Designing a minibinder against endoribonuclease YbeY

The site on the bacterial endoribonuclease YbeY posed a problem of mixed chemistry. Aliphatic and aromatic side chains lay alongside histidines, charged groups and exposed backbone, so a binder had to cover greasy surface while still giving polar groups a partner. All structures here were computed, and each gain or loss of binding was a prediction that no measurement confirmed.

Target sequence: MSLNFHFVTEYSDWDDKTLERIAHRVANVTNESIDLPENANVAVLLCDDAKIQSLNKKFRGNPHPTNILSWPNKNLVADMPGQKPKLASDPDLGNIAIAYQLCFAEADSAHIALNDYLAHLLVHGTLHLLGYDHIEDTDAVIMETIEIDILAKLGISDPYTVGGQRR

Starting binder, 83 residues: MRRRRDDGDYFYLEDPAENALYRNAFRALIYYASVVKKGTPSEEEIIEQAKEDFRNDEDVKDDFDDELEEKFEKLLRELFSEQ

Backbone model:
């Protein structure tokens, strides 16, 4: 397996077997869809809302609650908007934190299965670690297109539907 | 110079040493969280290993000084105290 997720659980209701199944599915489809270094790895902290808010405040100076934070190991962002990120050569892609309670509430509110929502967040965070972002419109189109394609292969509906929940 | 990437769920700083500081602190936090219930390695052992890793980080080594190390250690202790 080229991509591996390593979960560290401070707070969640997911059991280990469920996490392993979701991670395996996400990793296989992602590896088929984008270029990854051999034995790519991502560490994922599953935490509560208070923890992720504290991290967001300490690290970014931003007190807003968020469902996910991503810290890439290397700056892979392209030099110009609209270009693909640089290729990763280091197998350590970086680290992700996911807030369980906010994840659960958002999935419930959107009528999305919790496990599918986690899969979406893992895809989203991994693309950030690979240098994709959605600050500029051209970059957002690139990232969202890849994300939608991976999610479709996982059997997960397009999260960027018209009608405003994500705009 | 490229501007800071901050879109609500992505963190990257343009200053390599500052970025390495936060990246290494978060990596150490994840490791700490994975072993804290086992009681070994101790918190102090984890901090000392993380400081060594940070000092040897390619993005830091030419900019490393006592002030940067103190900032890093302080951040780790704050993060570890919050579990």
């Amino acid at each position: 397996m080229s991509l591996n997720f390593h979960f560290v659980t401070e707070y969640s209701d997911w059991d280990d077997k469920t996490l392993e199944r979701i991670a395996h599915r996400v990793a296989n489809v992602t590896n088929e869809s984008i270029d990854l270094p051999e034995n790519a790895n991502v560490a994922v902290l599953l935490c509560d809302d208070a923890k992720i808010q504290s991290l967001n405040k300490k690290f970014r100076g931003n007190p807003h609650p968020t469902n996910i934070l991503s810290w890439p190991n290397k700056n892979l962002v392209a030099d110009m908007p609209g270009q693909k990120p640089k290729l990763a050569s280091d197998p350590d892609l970086g680290n992700i934190a996911i807030a369980y309670q906010l994840c659960f509430a958002e999935a419930d509110s959107a009528h999305i299965a919790l496990n599918d929502y986690l899969a979406h967040l893992l895809v989203h965070g991994t693309l950030h670690l690979l240098g994709y972002d959605h600050i500029e419109d051209t970059d957002a189109v690139i990232m969202e297109t890849i994300e939608i394609d991976i999610l479709a292969k996982l059997g997960i509906s397009d999260p960027y539907t018209v009608g405003g929940q994500r705009r | 110079m490229r501007r800071r990437r901050d879109d609500g769920d992505y963190f990257y700083l343009e200053d390599p040493a500052e970025n390495a500081l936060y990246r290494n602190a978060f990596r150490a936090l994840i490791y700490y969280a994975s072993v804290v219930k086992k009681g070994t390695p101790s918190e102090e052992e984890i901090i000392e290993q993380a400081k060594e890793d940070f000092r040897n980080d390619e993005d830091v080594k030419d900019d490393f000084d006592d002030e940067l190390e103190e900032k890093f250690e302080k951040l780790l202790r704050e993060l570890f105290s919050e579990q």

The starting binder met the target through its N-terminal loop and helices 1 and 3. In each trial a script made several mutations in the incumbent, the best binder so far.

Trial 1 made the loop mutations R5Y, D7A and Y12E, with R23N in helix 1. R5 had no steady contact, D7 grazed target R60, Y12 lay against target N75, and R23 hydrogen-bonded to the side chain and backbone of target N73. The set was predicted to diminish binding. Y5 settled against target I112, Y117, H120 and P159, A7 met H124, and E12 bonded to N75. The shorter N23 bonded to the backbone of target P72 instead, and losing N73 may have outweighed the loop's gains.

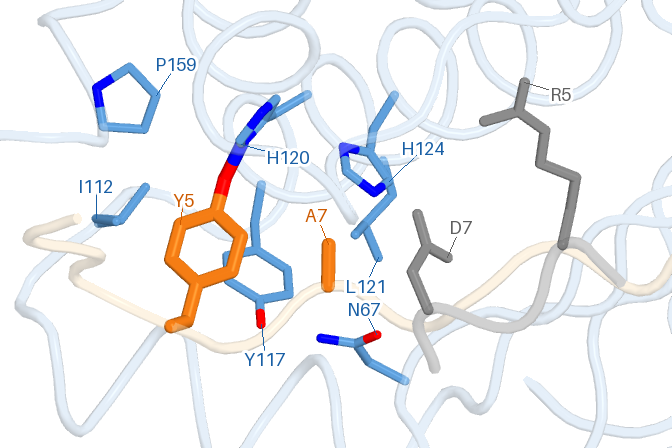
R5Y and D7A near target Y117, H120 and H124, with old side chains in gray, new ones in orange and target residues in blue. In every panel, a dashed line is a polar contact in that particular model; the text goes by what most predictions agree on, which may be fewer bonds.

Trial 2 combined F11L, S34D and L68M. F11 packed against target F59, R60 and W71 and paired its backbone with S70. In helix 1, S34 touched target V8, while L68 in helix 3 had no steady partner. Predicted binding was essentially unchanged. L11 kept the backbone pairing but left F59, D34 added a hydrogen bond to target H6, and M68 remained uninvolved. Small gains and losses may have cancelled.

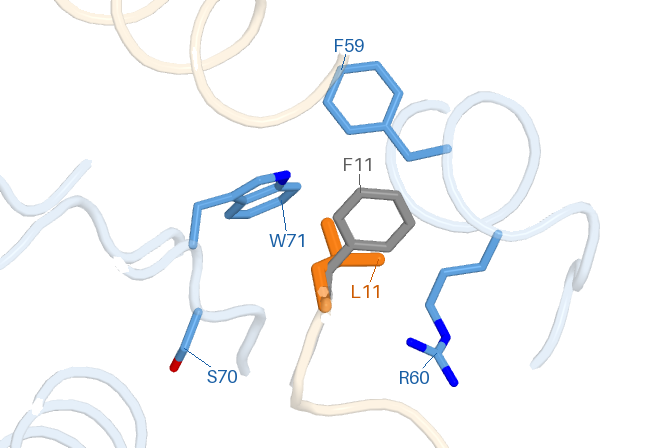
F11L beside target F59, R60, S70 and W71.

Trial 3 changed F11 again, with R2N, D7V, F11H and A33L. R2 had no steady contact, D7 grazed target R60, and A33 in helix 1 rested on target E10. No appreciable change in binding was predicted, although the pose shifted. H11 traded the phenylalanine's contacts for target V77, V7 made a backbone bond to R60, and L33 reached L45. N2 found no partner. The original contacts of F11 appeared replaceable.

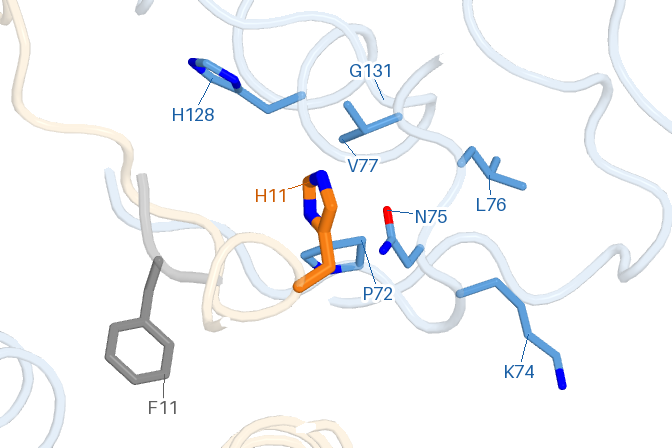
F11H with target P72, N75 and V77.

Trial 4 introduced D6E, F26Q and R27D. D6 only brushed target R60. F26, in helix 1, sat among target L45, L55, F59, W71, N95, I96 and A97, and its neighbor R27 bonded to N73 and formed a salt bridge with D92. These mutations were predicted to diminish binding. In a shifted pose, E6 grazed target H134, Q26 retained packing only with F59 and W71, and both Q26 and D27 bonded to N95. A polar amide probably suited the greasy patch poorly, and the charge reversal removed the salt bridge, but their effects could not be separated.

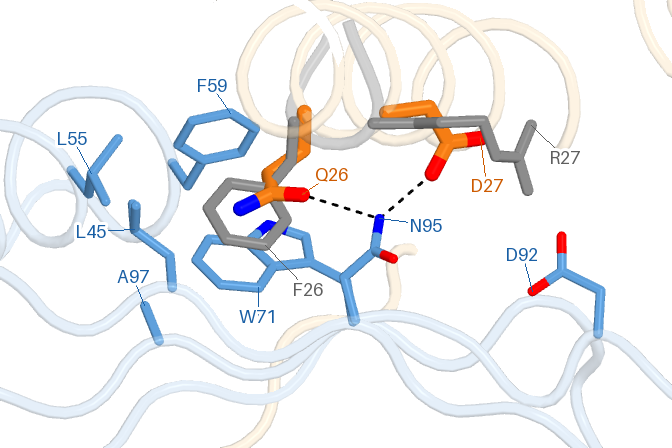
F26Q and R27D among target L45, F59, W71, D92 and N95.

Trial 5 tested D7E, D9L, F11P and E82D. D7 and F11 were placed as before. D9 hydrogen-bonded to target H124 and H128 and paired its backbone with S70, while E82 in helix 3 engaged target S54 and K58. Binding was predicted to hold level. The pose moved, leaving L9 against H128, E7 barely in contact and P11 without a steady partner, while D82 kept the K58 salt bridge. The contacts did not explain why losing so many hydrogen bonds cost so little.

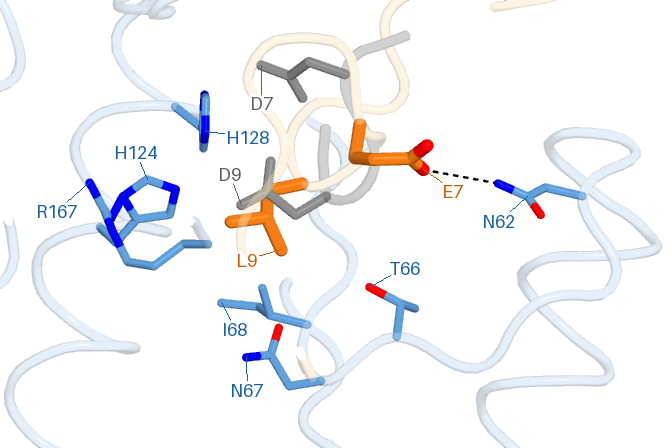
D9L and D7E near target N62, H124 and H128.

Trial 6 comprised G8D, Y22F and E82D. The backbone of G8 bonded to target T66, Y22 in helix 1 leaned on target F59, and E82 held S54 and K58. Again the prediction hardly moved. D8 made a backbone bond to target R60, F22 stayed on F59, and D82 this time kept only S54. The ring at binder position 22 seemed to serve without its hydroxyl.

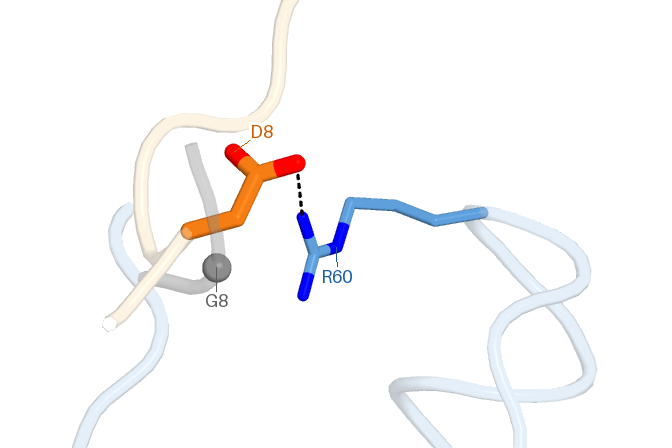
G8D next to target R60.

Trial 7 brought together R23Q, E78D and L79G. R23 held target N73, while in helix 3, E78 formed a salt bridge with target K58 and L79 packed against K58 and F59. The combination was predicted to diminish binding sharply. No reliable pose emerged, so new contacts could not be assigned. Shortening interface side chains on both helices, and adding a glycine that tends to destabilize helices, may have removed too much support at once.

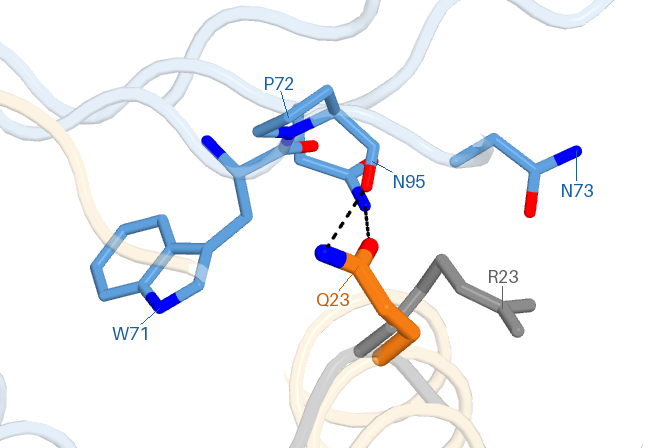
R23Q with target W71, P72, N73 and N95.

In trial 8 the mutations were R2E, R4W and Y22F. Neither arginine had a steady contact, and Y22 rested on target F59. Predicted binding stayed about the same. W4 lay against target Y117, H120, L121 and Y160, F22 added W71, and E2 grazed R167. Elsewhere, binder R23 lost a bond to target N73 and binder F26 left L45, which may have offset the new packing.

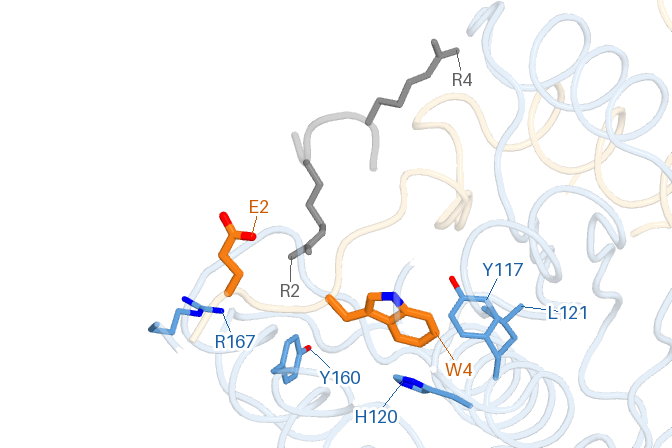
R4W and R2E near target Y117, H120, L121, Y160 and R167.

Trial 9 applied D6W, D7L, F26I and A33G. Both aspartates skimmed target R60, F26 filled the patch around target F59 and W71, and A33 touched E10. The predicted effect on binding was negligible. With the pose shifted, W6 packed against target Y117, H120 and Y160, and L7 against H120 and H124. I26 kept L55, F59 and W71, whereas G33 barely reached V8. A smaller hydrophobe at binder position 26 thus seemed tolerable, perhaps helped by the loop's gains.

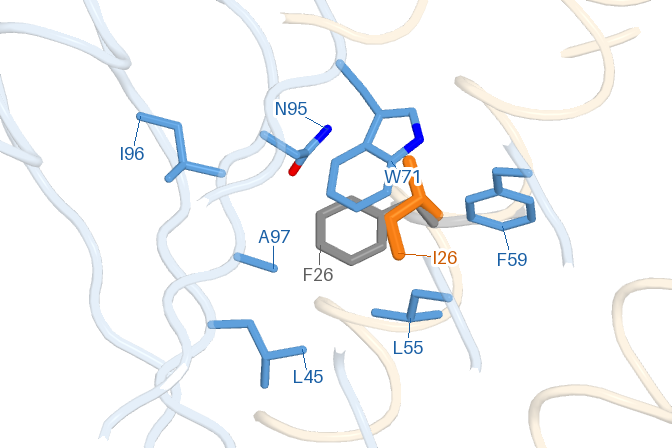
F26I amid target L45, L55, F59 and W71.

Trial 10 altered helix 1 with Y22E, R23G and F26W. The original residues contacted target F59, N73 and the greasy patch, respectively. Together the mutations were predicted to diminish binding. E22 still touched F59, and W26 kept much of the patch but lost L45 and I96. G23 gave up N73, and binder D7 came close to the like-charged target D133. As in trials 1 and 7, replacing R23 accompanied a setback, although it was never tested alone.

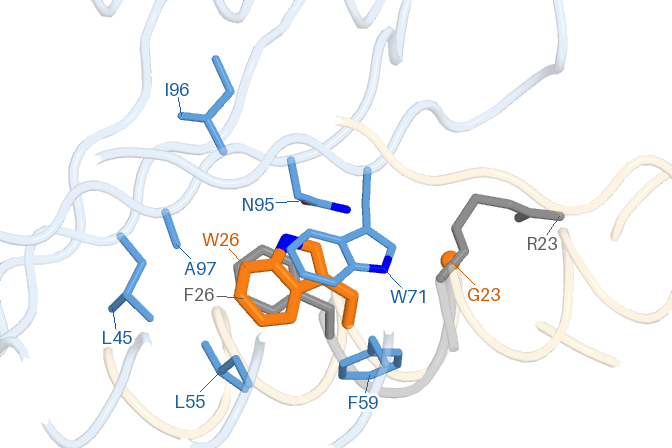
F26W and R23G with target L55, F59, W71 and N95.

Trial 11 carried D9F, A25L, A33W and E82K. D9 bonded to target S70, H124 and H128, A25 in helix 1 brushed F59, A33 touched E10, and E82 engaged S54 and K58. This set was predicted to diminish binding greatly. F9 kept only the backbone pairing, W33 stayed on E10, and L25 and K82 had no steady partners. Because leucine had been tolerated at binder position 9, the lost histidine bonds seemed an insufficient explanation. Added bulk, or a lysine placed near target K58, may have contributed.

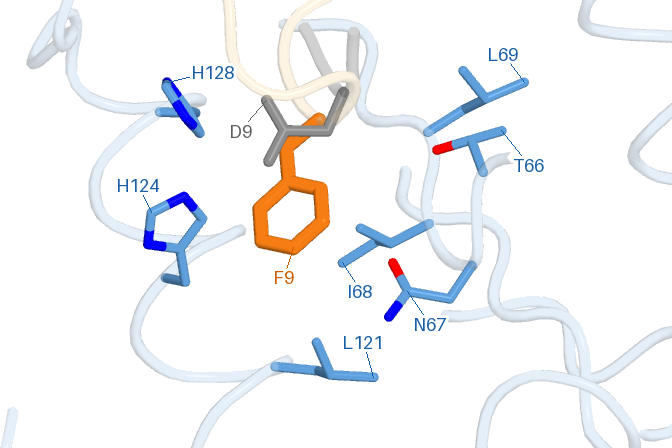
D9F near target I68, H124 and H128.

Trial 12 consisted of R2Q, F11A, Y12R and L75M. R2 lacked a steady partner, F11 lay on target F59, R60 and W71, Y12 on N75, and L75 in helix 3 on F59. Binding was predicted to remain much as it was. Q2 made no steady contact, and the other new residues only skimmed the target. The lost packing apparently contributed little.

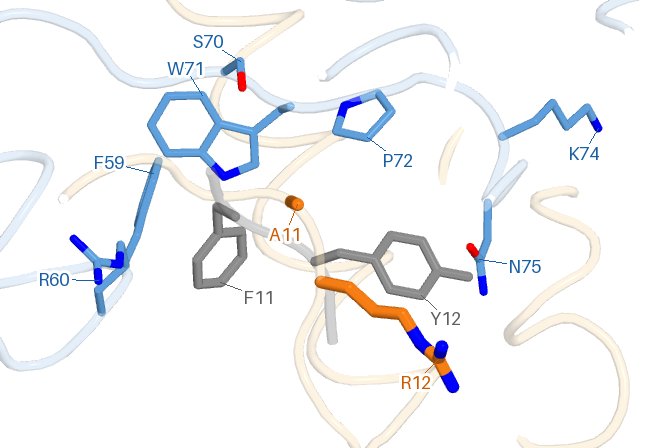
F11A and Y12R near target F59, S70, W71 and N75.

Trial 13 revisited those contacts with F11L, Y12Q and L75F, and added D6R at a residue that brushed target R60. The combination was predicted to boost binding and became the incumbent, so all its mutations were carried forward. F75 spanned target K58 and F59, L11 packed against F59 and W71 while pairing with S70, and Q12 stayed on N75. R6 made only glancing contacts, but binder Y10 and Q83 gained hydrogen bonds to target R60 and K51. The larger ring of F75 plausibly covered the target helix better, though no single mutation could be credited.

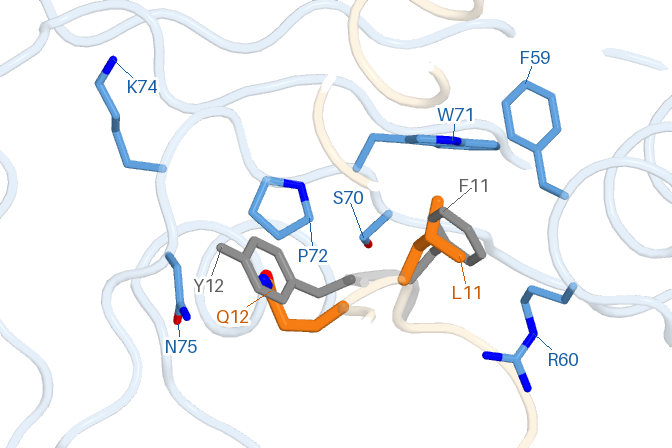
F11L and Y12Q beside target F59, S70, W71 and N75.

Trial 14 added Q12W, F26I, A33M and L79F to the new incumbent. Q12 touched target N75, F26 occupied the greasy patch, A33 met E10, and L79 lay on F59. Predicted binding neither rose nor fell appreciably. W12 stayed on N75, M33 reached target L45, and F79 covered L55, K58 and F59. I26 retained only F59 and W71, and binder L11 lost F59 and S70. Larger neighbors may have made up for those losses.

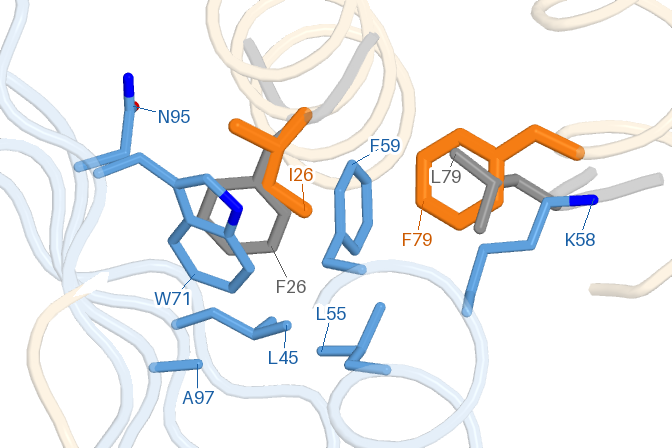
F26I and L79F among target L55, K58, F59 and W71.

Trial 15 made R5Y, D7N and S34D. In this incumbent, R5 formed a salt bridge with target D133 and touched I135, D7 grazed R60, and S34 rested on V8. The mutations were predicted to boost binding and were all kept. Y5 packed against target N67, I68, H120, L121, H124 and Y160 and hydrogen-bonded to H120. N7 bonded to target H134, D34 to H6, and binder R4 moved onto Y117 and H120. Tyrosine likely suited this surface by offering both a ring and a hydroxyl. However, R5Y had appeared in a losing set and S34D in a neutral one, so the gain belonged to the combination.

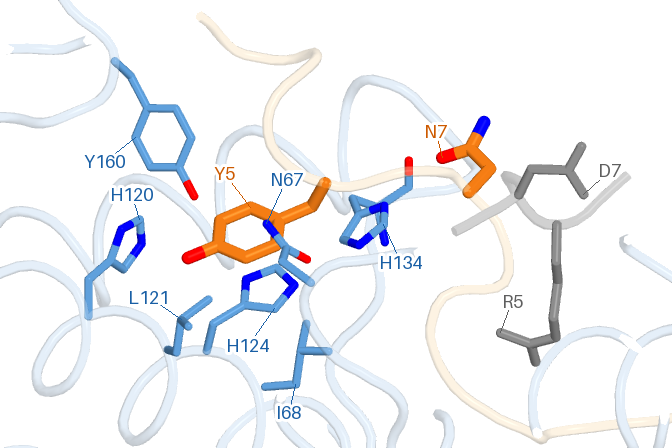
R5Y and D7N with target H120, L121, H124, H134 and Y160.

The best design overall came from trial 15 and carried R5Y, D6R, D7N, F11L, Y12Q, S34D and L75F. It had a confidently modelled interface and was predicted to bind far better than the start.

Final binder: MRRRYRNGDYLQLEDPAENALYRNAFRALIYYADVVKKGTPSEEEIIEQAKEDFRNDEDVKDDFDDELEEKFEKFLRELFSEQ

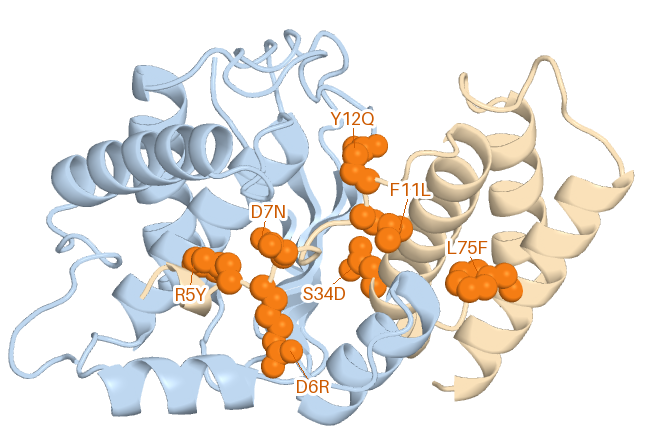
The final complex, with the target in pale blue, the binder in pale orange and the changed side chains as orange spheres.

The predictions favored a hydrophobic core around target L45, L55, F59 and W71, supplied by binder F26, I30, F75 and L79, with isoleucine tolerated at position 26 and phenylalanine at 79. Around it they favored arginines at binder positions 23 and 27 for target N73 and D92, and acids at 78 and 82 for target K58. In the loop, the best design placed tyrosine at position 5 against the surface around target H120, with N7 and D9 bonding to target histidines, while positions 11 and 12 were permissive. The changes to avoid, each seen only in combination, were shortening R23, putting glutamine or tryptophan at 26, reversing the charge at 27 or 82, placing glycine at 79, and adding bulk at 9, 25 and 33 together.